# A nanobody against a MarR family regulator

The target is a MarR family DNA-binding transcriptional regulator from *Caenispirillum bisanense*.

Target sequence: MSLFRPDASIGFLTTDVSRLIRRAFERELAASDLPLTVGQARTLAYVVAHAGRRQSALAERMGIEPMTLVNFLDQLEQLGLVERRPHPSDRRAKTVHTTPAAEPLLAALDAIAGRVRARVVAGLTPRRVDALIDTLEHIRDGLTGGEDAS

Starting nanobody, numbered sequentially along the chain: QVQLQESGGGLVQAGGSLRVSCAASGRSLRRYSVAWFRQAPGKEREFLAAMYSNGNTRYGDSVRGRFTISRDYAKNSVDLQLDGLRPEDTAVYYCAAGRLLLFSISEELYDYWGQGTQVTVSS

Predicted complex (target, then binder):
């Protein structure tokens, strides 16, 4: 009996590639002197990339549970790396921001991300990298275009 | 493929202003982060400003408060307004673009580069 399915190679490859990229980042972070766990580092990068966003929107973007995000933000705030501010028009919401103290750590994370990116795209032209990103964005948009959140 | 073309350089007296523009062809810059760098003779290339694909901006310390980056989607361009120019701002100004760069200022992470535009500030 054959288990060959044409569409399984897309699903298998994307899952495998995602795991391998995450593992490369974890190894680089573990080899660094940064005083951050993987979860803290990932959270800090998302905060700077989405500065001023609602805390709930950040959790959704990261694909983690809201309480998991709260725990990381509490840890980062205790380290002085992020702050939460009241949302200007919704008293029950908070927006998340990095502090100036985060800048050296963000620079180090930028270097780590650059090394991981270089491994991922090794041997690929910028044109092929752009085409890959376009294709992945198209797939993601198609998979999230319905009423899934409602 | 995105192709970048800088324009707007020239000669200006100290205290003056210029606007340099980075226009793209081939693809929309909407999904790209765009940065401006400069390089004076005998010096390393210096980060000036970036407009990231999510709309966030960053500025280098030497130009904060004097330079302003902006994006024009209709013209498919990213511009840098240079105010309060000094003789030490004399350099070739370069535009660069990259994907998945939301806070990076390292020139190695930008994949596409223009040829540069000369800005010369006389005393």

All structures and binding effects described here are computed predictions, not measurements.

## Side chains of CDR3 and CDR2

The first round makes the changes Ser104Gln/Asp111Gln in the binder's CDR3, which, according to the structural model, decrease binding to the target. Ser104 hydrogen bonds to target Asp110, whereas glutamine only rests against it. Asp111 forms a salt bridge with target Arg117, whereas Gln111 merely grazes that area, and binder Tyr112 also loses its packing against target Pro126. Either lost polar interaction could be responsible. The starting nanobody remains the working design.

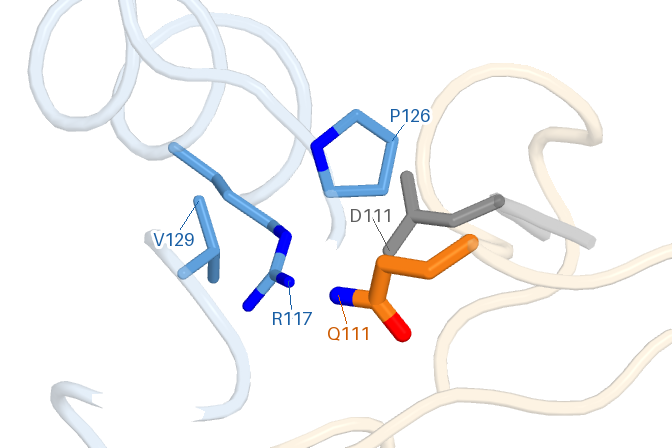
Asp111Gln is shown with target Arg117, Pro126 and Val129, the old side chain in gray, the new in orange and target residues in blue. Only one of the repeated predictions is pictured each time, with dashes for its possible hydrogen bonds; the text follows the consensus of the predictions, so the two can differ.

With Tyr112Phe, predicted binding stays about level with the working design. Removing the hydroxyl costs a hydrogen bond to the backbone of target Pro126, but the ring still lies against that proline and now also meets target Asp130. Ring packing therefore seems sufficient at this CDR3 position. The change is not carried forward.

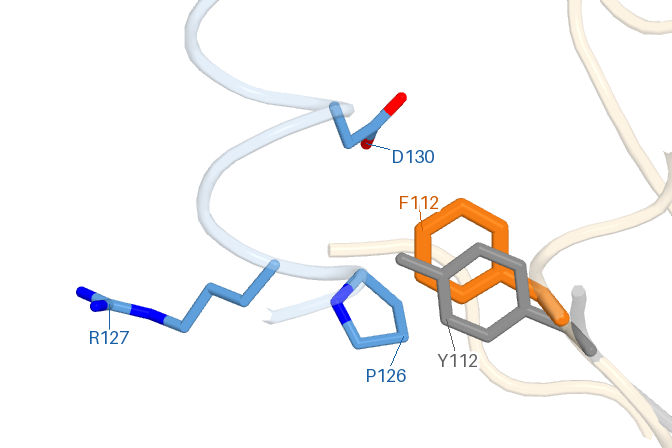
Tyr112Phe is shown with target Pro126, Arg127 and Asp130.

If Arg58Ile is made in CDR2, the nanobody is expected to bind worse. Arg58 pairs with target Glu103, while the shorter, uncharged isoleucine finds no lasting partner. Elsewhere, binder Asn56 loses its hydrogen bond to the backbone of target Val48 and binder Leu100 leaves target Ile133, although other CDR3 residues gain some packing. The salt bridge appears to help seat CDR2, and arginine stays.

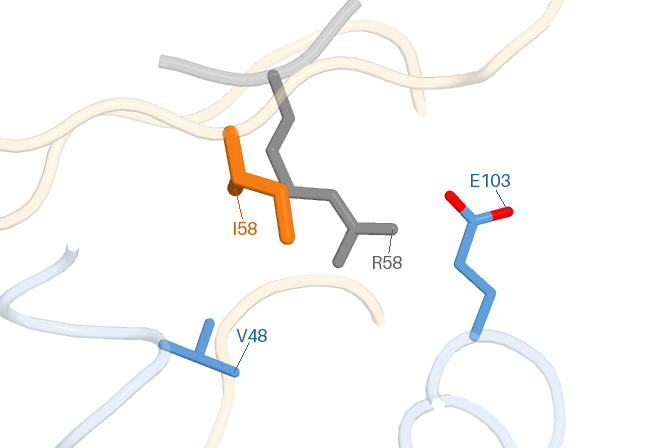
Arg58Ile is shown with target Val48 and Glu103.

In the model, Phe103Thr/Asp111Asn greatly decreases binding. No reliable pose emerges, so only the old contacts can be described. The binder's Phe103 lies against target Ala45, Val48, Leu106 and Asp110, a largely nonpolar patch that a small, polar threonine would probably cover poorly. Asparagine, meanwhile, lacks the charge that pairs with target Arg117. The round cannot separate these effects, and both changes are dropped.

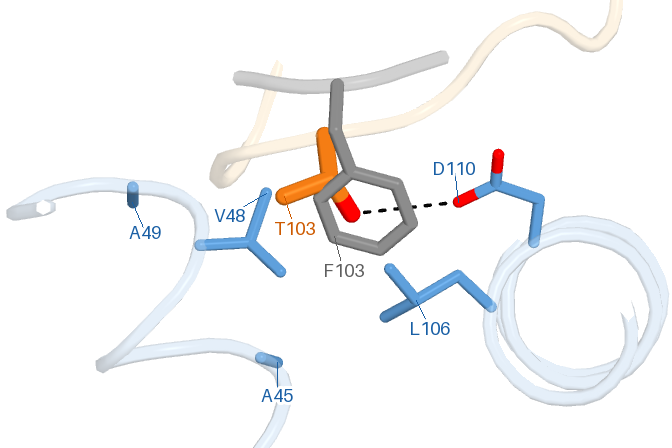
Phe103Thr is shown with target Ala45, Val48, Ala49, Leu106 and Asp110.

For Arg58Gly/Ser104Leu, computed binding deteriorates sharply relative to the working design, and the nanobody cannot be placed with confidence. Glycine cannot reproduce the salt bridge to target Glu103, and leucine has no hydroxyl to offer target Asp110. The outcome agrees with the earlier cost of replacing Arg58, though each change's share is unknown. Neither is kept.

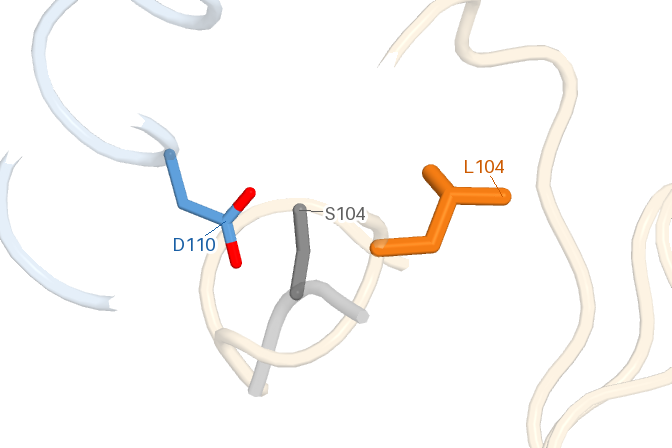
Ser104Leu is shown with target Asp110.

## Around target Asp130 and Arg117

If Arg99Glu is made in CDR3, the nanobody is predicted to bind less well. Arg99 forms salt bridges with target Asp130, Asp134 and Glu137 and leans on Ile133 in the same helix. Glutamate holds no stable contact, probably because this acidic surface repels it. The binder shifts, its Arg31 trading target Glu137 for Asp130, while its Arg27 loses target Asp134 and its Tyr32 loses a hydrogen bond to target Asp130. The working design retains Arg99.

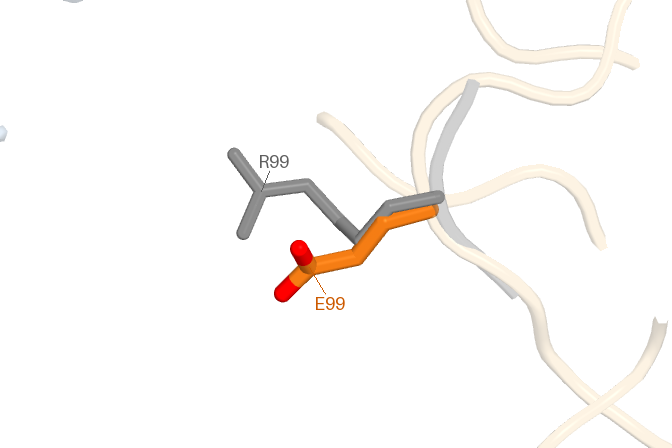
Arg99Glu is shown with the old binder laid onto the new pose.

According to the model, Tyr32Arg/Leu109Lys decreases binding by a large margin, leaving no trustworthy pose. In the working design, Tyr32 of CDR1 hydrogen bonds to target Asp130, and Leu109 of CDR3 covers target Gly114. Arginine might seem suited to an aspartate partner, but its reach and shape differ from tyrosine's. Lysine would put a positive charge near target Arg117. Either could be at fault, and the pair is discarded.

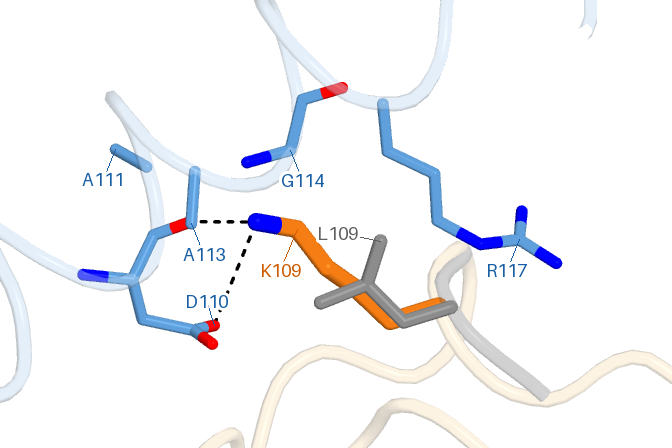
Leu109Lys is shown with target Asp110, Ala113, Gly114 and Arg117.

With Tyr32Glu alone, predicted binding falls far below that of the working design. The hydrogen bond to target Asp130 disappears, and glutamate makes no stable contact in its place. As the pose moves, binder Asn56, Leu100 and Leu102 lose their contacts with target Val48, Ile133 and Ala49, respectively. Exchanging an aromatic hydrogen bond donor for a negative charge beside an acidic helix seems to unsettle much of the interface, so tyrosine stays.

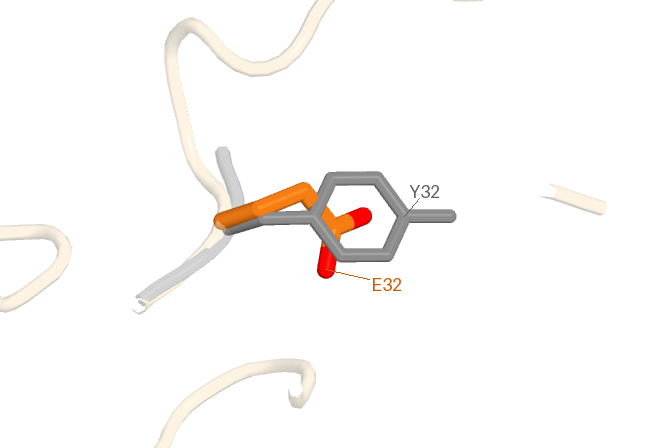
Tyr32Glu is shown with the old binder superimposed on the new pose.

If Arg27His/Asp111His is introduced, the nanobody is expected to bind worse. In CDR1, Arg27 bridges to target Asp130 and Asp134, whereas histidine engages neither. His111 still hydrogen bonds to target Arg117, but the salt bridge is gone. Both changes replace a charged partner with a mostly neutral ring, which plausibly explains the joint loss. Neither is adopted.

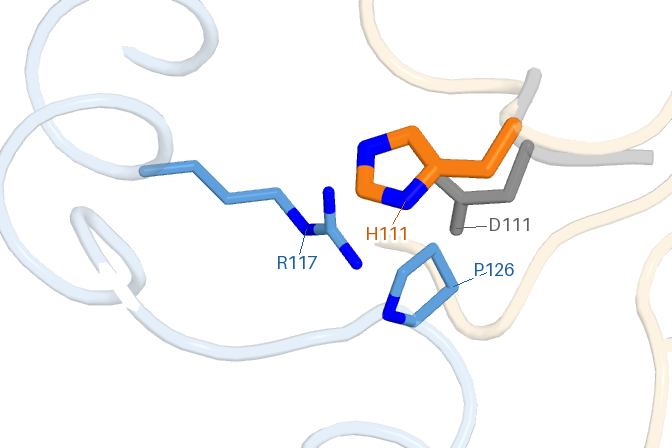
Asp111His is shown with target Arg117 and Pro126.

## CDR3 along the target helix from Asp110 to Arg117

The structural model indicates that Leu100Glu/Leu109Phe increases binding. Glu100 preserves leucine's packing against target Ile133 and adds both packing and a salt bridge with target Arg117. Where Leu109 covers only target Gly114, the broader phenylalanine extends over Ala113, Gly114 and Arg117; small helix residues leave a shallow surface that can suit a flat ring. Binder Glu108 also settles against target Gly114 and hydrogen bonds through its backbone to Arg117, and binder Asp111 meets target Pro126, while binder Asn56 loses its bond to target Val48. The gain cannot be assigned to either change alone, and both enter the working design.

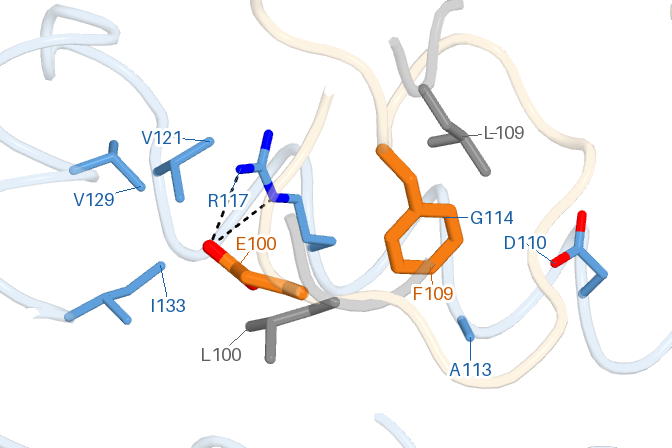
Leu100Glu/Leu109Phe is shown with target residues including Ala113, Gly114, Arg117 and Ile133.

For Ser104Ile/Asp111Ser, computed binding deteriorates relative to this new working design. Isoleucine touches target Asp110 but cannot supply serine's hydrogen bond. Ser111 stays against target Pro126 and gives up the salt bridge with target Arg117. Although the binder's Asp111 sits close to the like charge of target Asp130, relieving that proximity apparently does not repay the lost polar contacts. The pair is set aside.

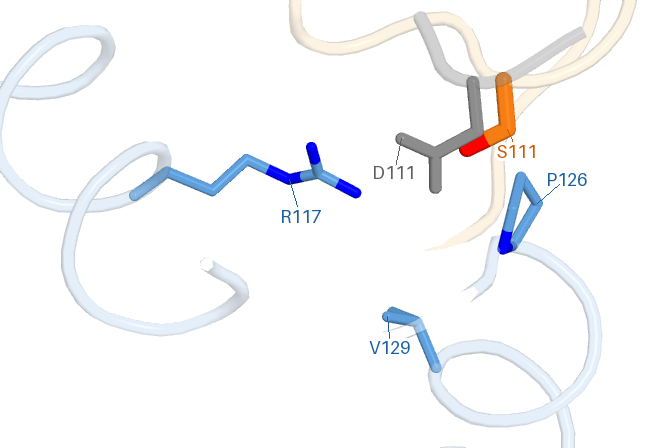
Asp111Ser is shown with target Arg117, Pro126 and Val129.

If Ile105Asp is made, the nanobody is predicted to bind far worse. This position hydrogen bonds to target Asp110 through its backbone, and that bond survives, but the new side chain brings one carboxylate close to another. Binder Ser106 loses a hydrogen bond to the same target aspartate, and binder Phe103 comes away from target Ala45. Repulsion is the likely cause, suggesting that charge matters even where the contact is made by the backbone. Isoleucine is retained.

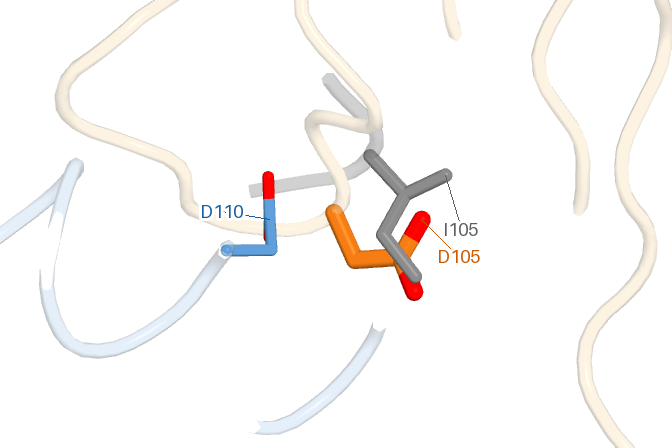
Ile105Asp is shown with target Asp110.

## Across the three binding loops

In the model, the CDR1 changes Arg27Met/Tyr32Asp strongly decrease binding. Arg27's salt bridge to target Asp134 and Tyr32's hydrogen bond to target Asp130 vanish, and neither replacement holds a contact. In the shifted pose, binder Arg99 loses target Ile133 and Asp134, and binder Asn54 loses target Ala49, although the CDR3 backbone gains bonds to target Asp110. The outcome resembles that of Tyr32Glu, but the missing arginine may also contribute. The working design is unchanged.

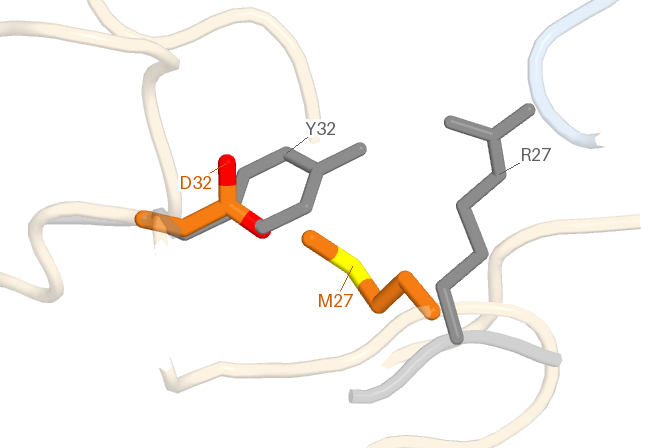
Arg27Met/Tyr32Asp is shown with the old binder overlaid on the new pose.

With Leu101Gly in CDR3, predicted binding improves on the working design. Neither leucine nor glycine has a persistent target contact, and the only difference elsewhere is that binder Phe103 no longer rests on target Leu106. The contacts thus do not explain the gain. Glycine may let the loop adopt a less strained shape, though this is conjecture. The change is carried forward.

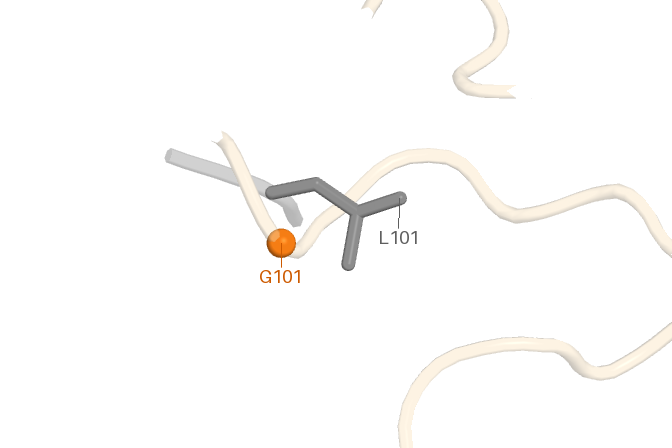
Leu101Gly is shown in close-up.

If Asn54Met/Asn56Arg is made in CDR2, the nanobody is expected to bind worse. Asn54 hydrogen bonds to the backbone of target Ala49, whereas methionine only brushes target His50 and Ser150. Arg56, replacing an asparagine that scarcely reaches the target, takes over the bond to Ala49 and packs against it, but comes near the positive charge of target Arg53. That repulsion or the loss of Asn54 may outweigh the new contact, and both asparagines stay.

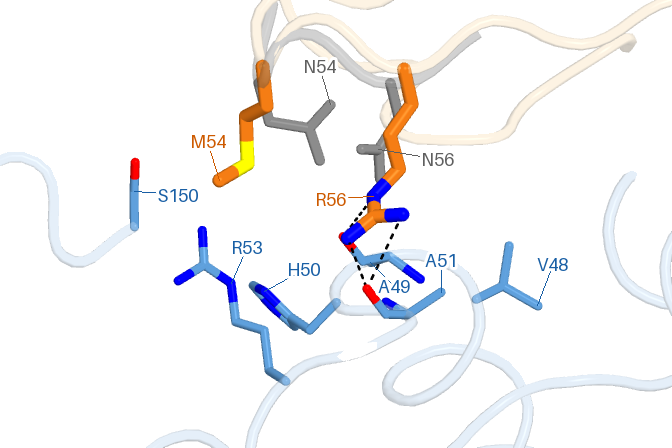
Asn54Met/Asn56Arg is shown with target residues including Ala49, His50, Arg53 and Ser150.

## The interface as a whole

The best design overall carries Leu100Glu/Leu101Gly/Leu109Phe. It is predicted to bind far better than the starting nanobody, and its interface is modelled with confidence.

Final sequence: QVQLQESGGGLVQAGGSLRVSCAASGRSLRRYSVAWFRQAPGKEREFLAAMYSNGNTRYGDSVRGRFTISRDYAKNSVDLQLDGLRPEDTAVYYCAAGREGLFSISEEFYDYWGQGTQVTVSS

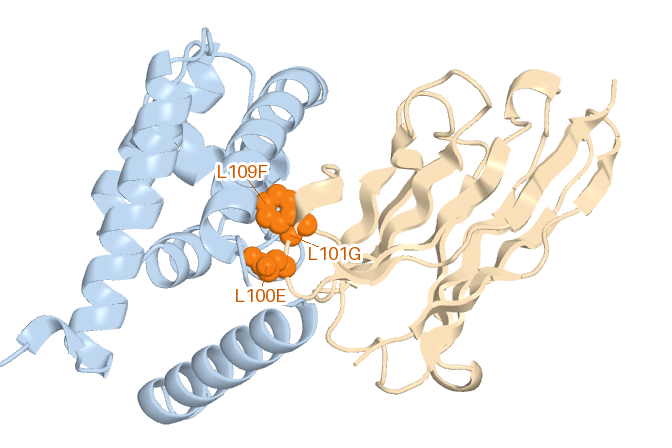
The final complex is shown with the target in pale blue, the binder in pale orange and side chains that differ from the start as orange spheres.

The predictions favor a binder that matches the target's charge patch by patch. The acidic helix bearing target Asp130, Asp134 and Glu137 calls for positive charges and hydrogen bond donors, supplied by binder Arg31, Arg99 and Tyr32. Target Arg117 suits the binder's acidic Glu100 and Asp111, and target Glu103 pairs with binder Arg58. Target Asp110 is met by the small hydroxyl side chains of binder Ser104 and Ser106 and by the adjoining backbone, while binder Asn54 bonds to the backbone of target Ala49.

Aromatic binder residues cover the nonpolar surfaces: Phe103 on target Ala45 and Val48, Phe109 over target Ala113 and Gly114, and tyrosine or phenylalanine at position 112 against target Pro126. Glycine is favored over leucine at binder position 101. Evidence for binder positions 27, 54, 100, 103, 104, 109 and 111 comes only from paired changes, and that for 31 and 106 only from contacts. The predictions argue most directly against replacing Arg58 with a nonpolar residue, and against acidic side chains at binder positions 32, 99 and 105, where they would face the target's own carboxylates.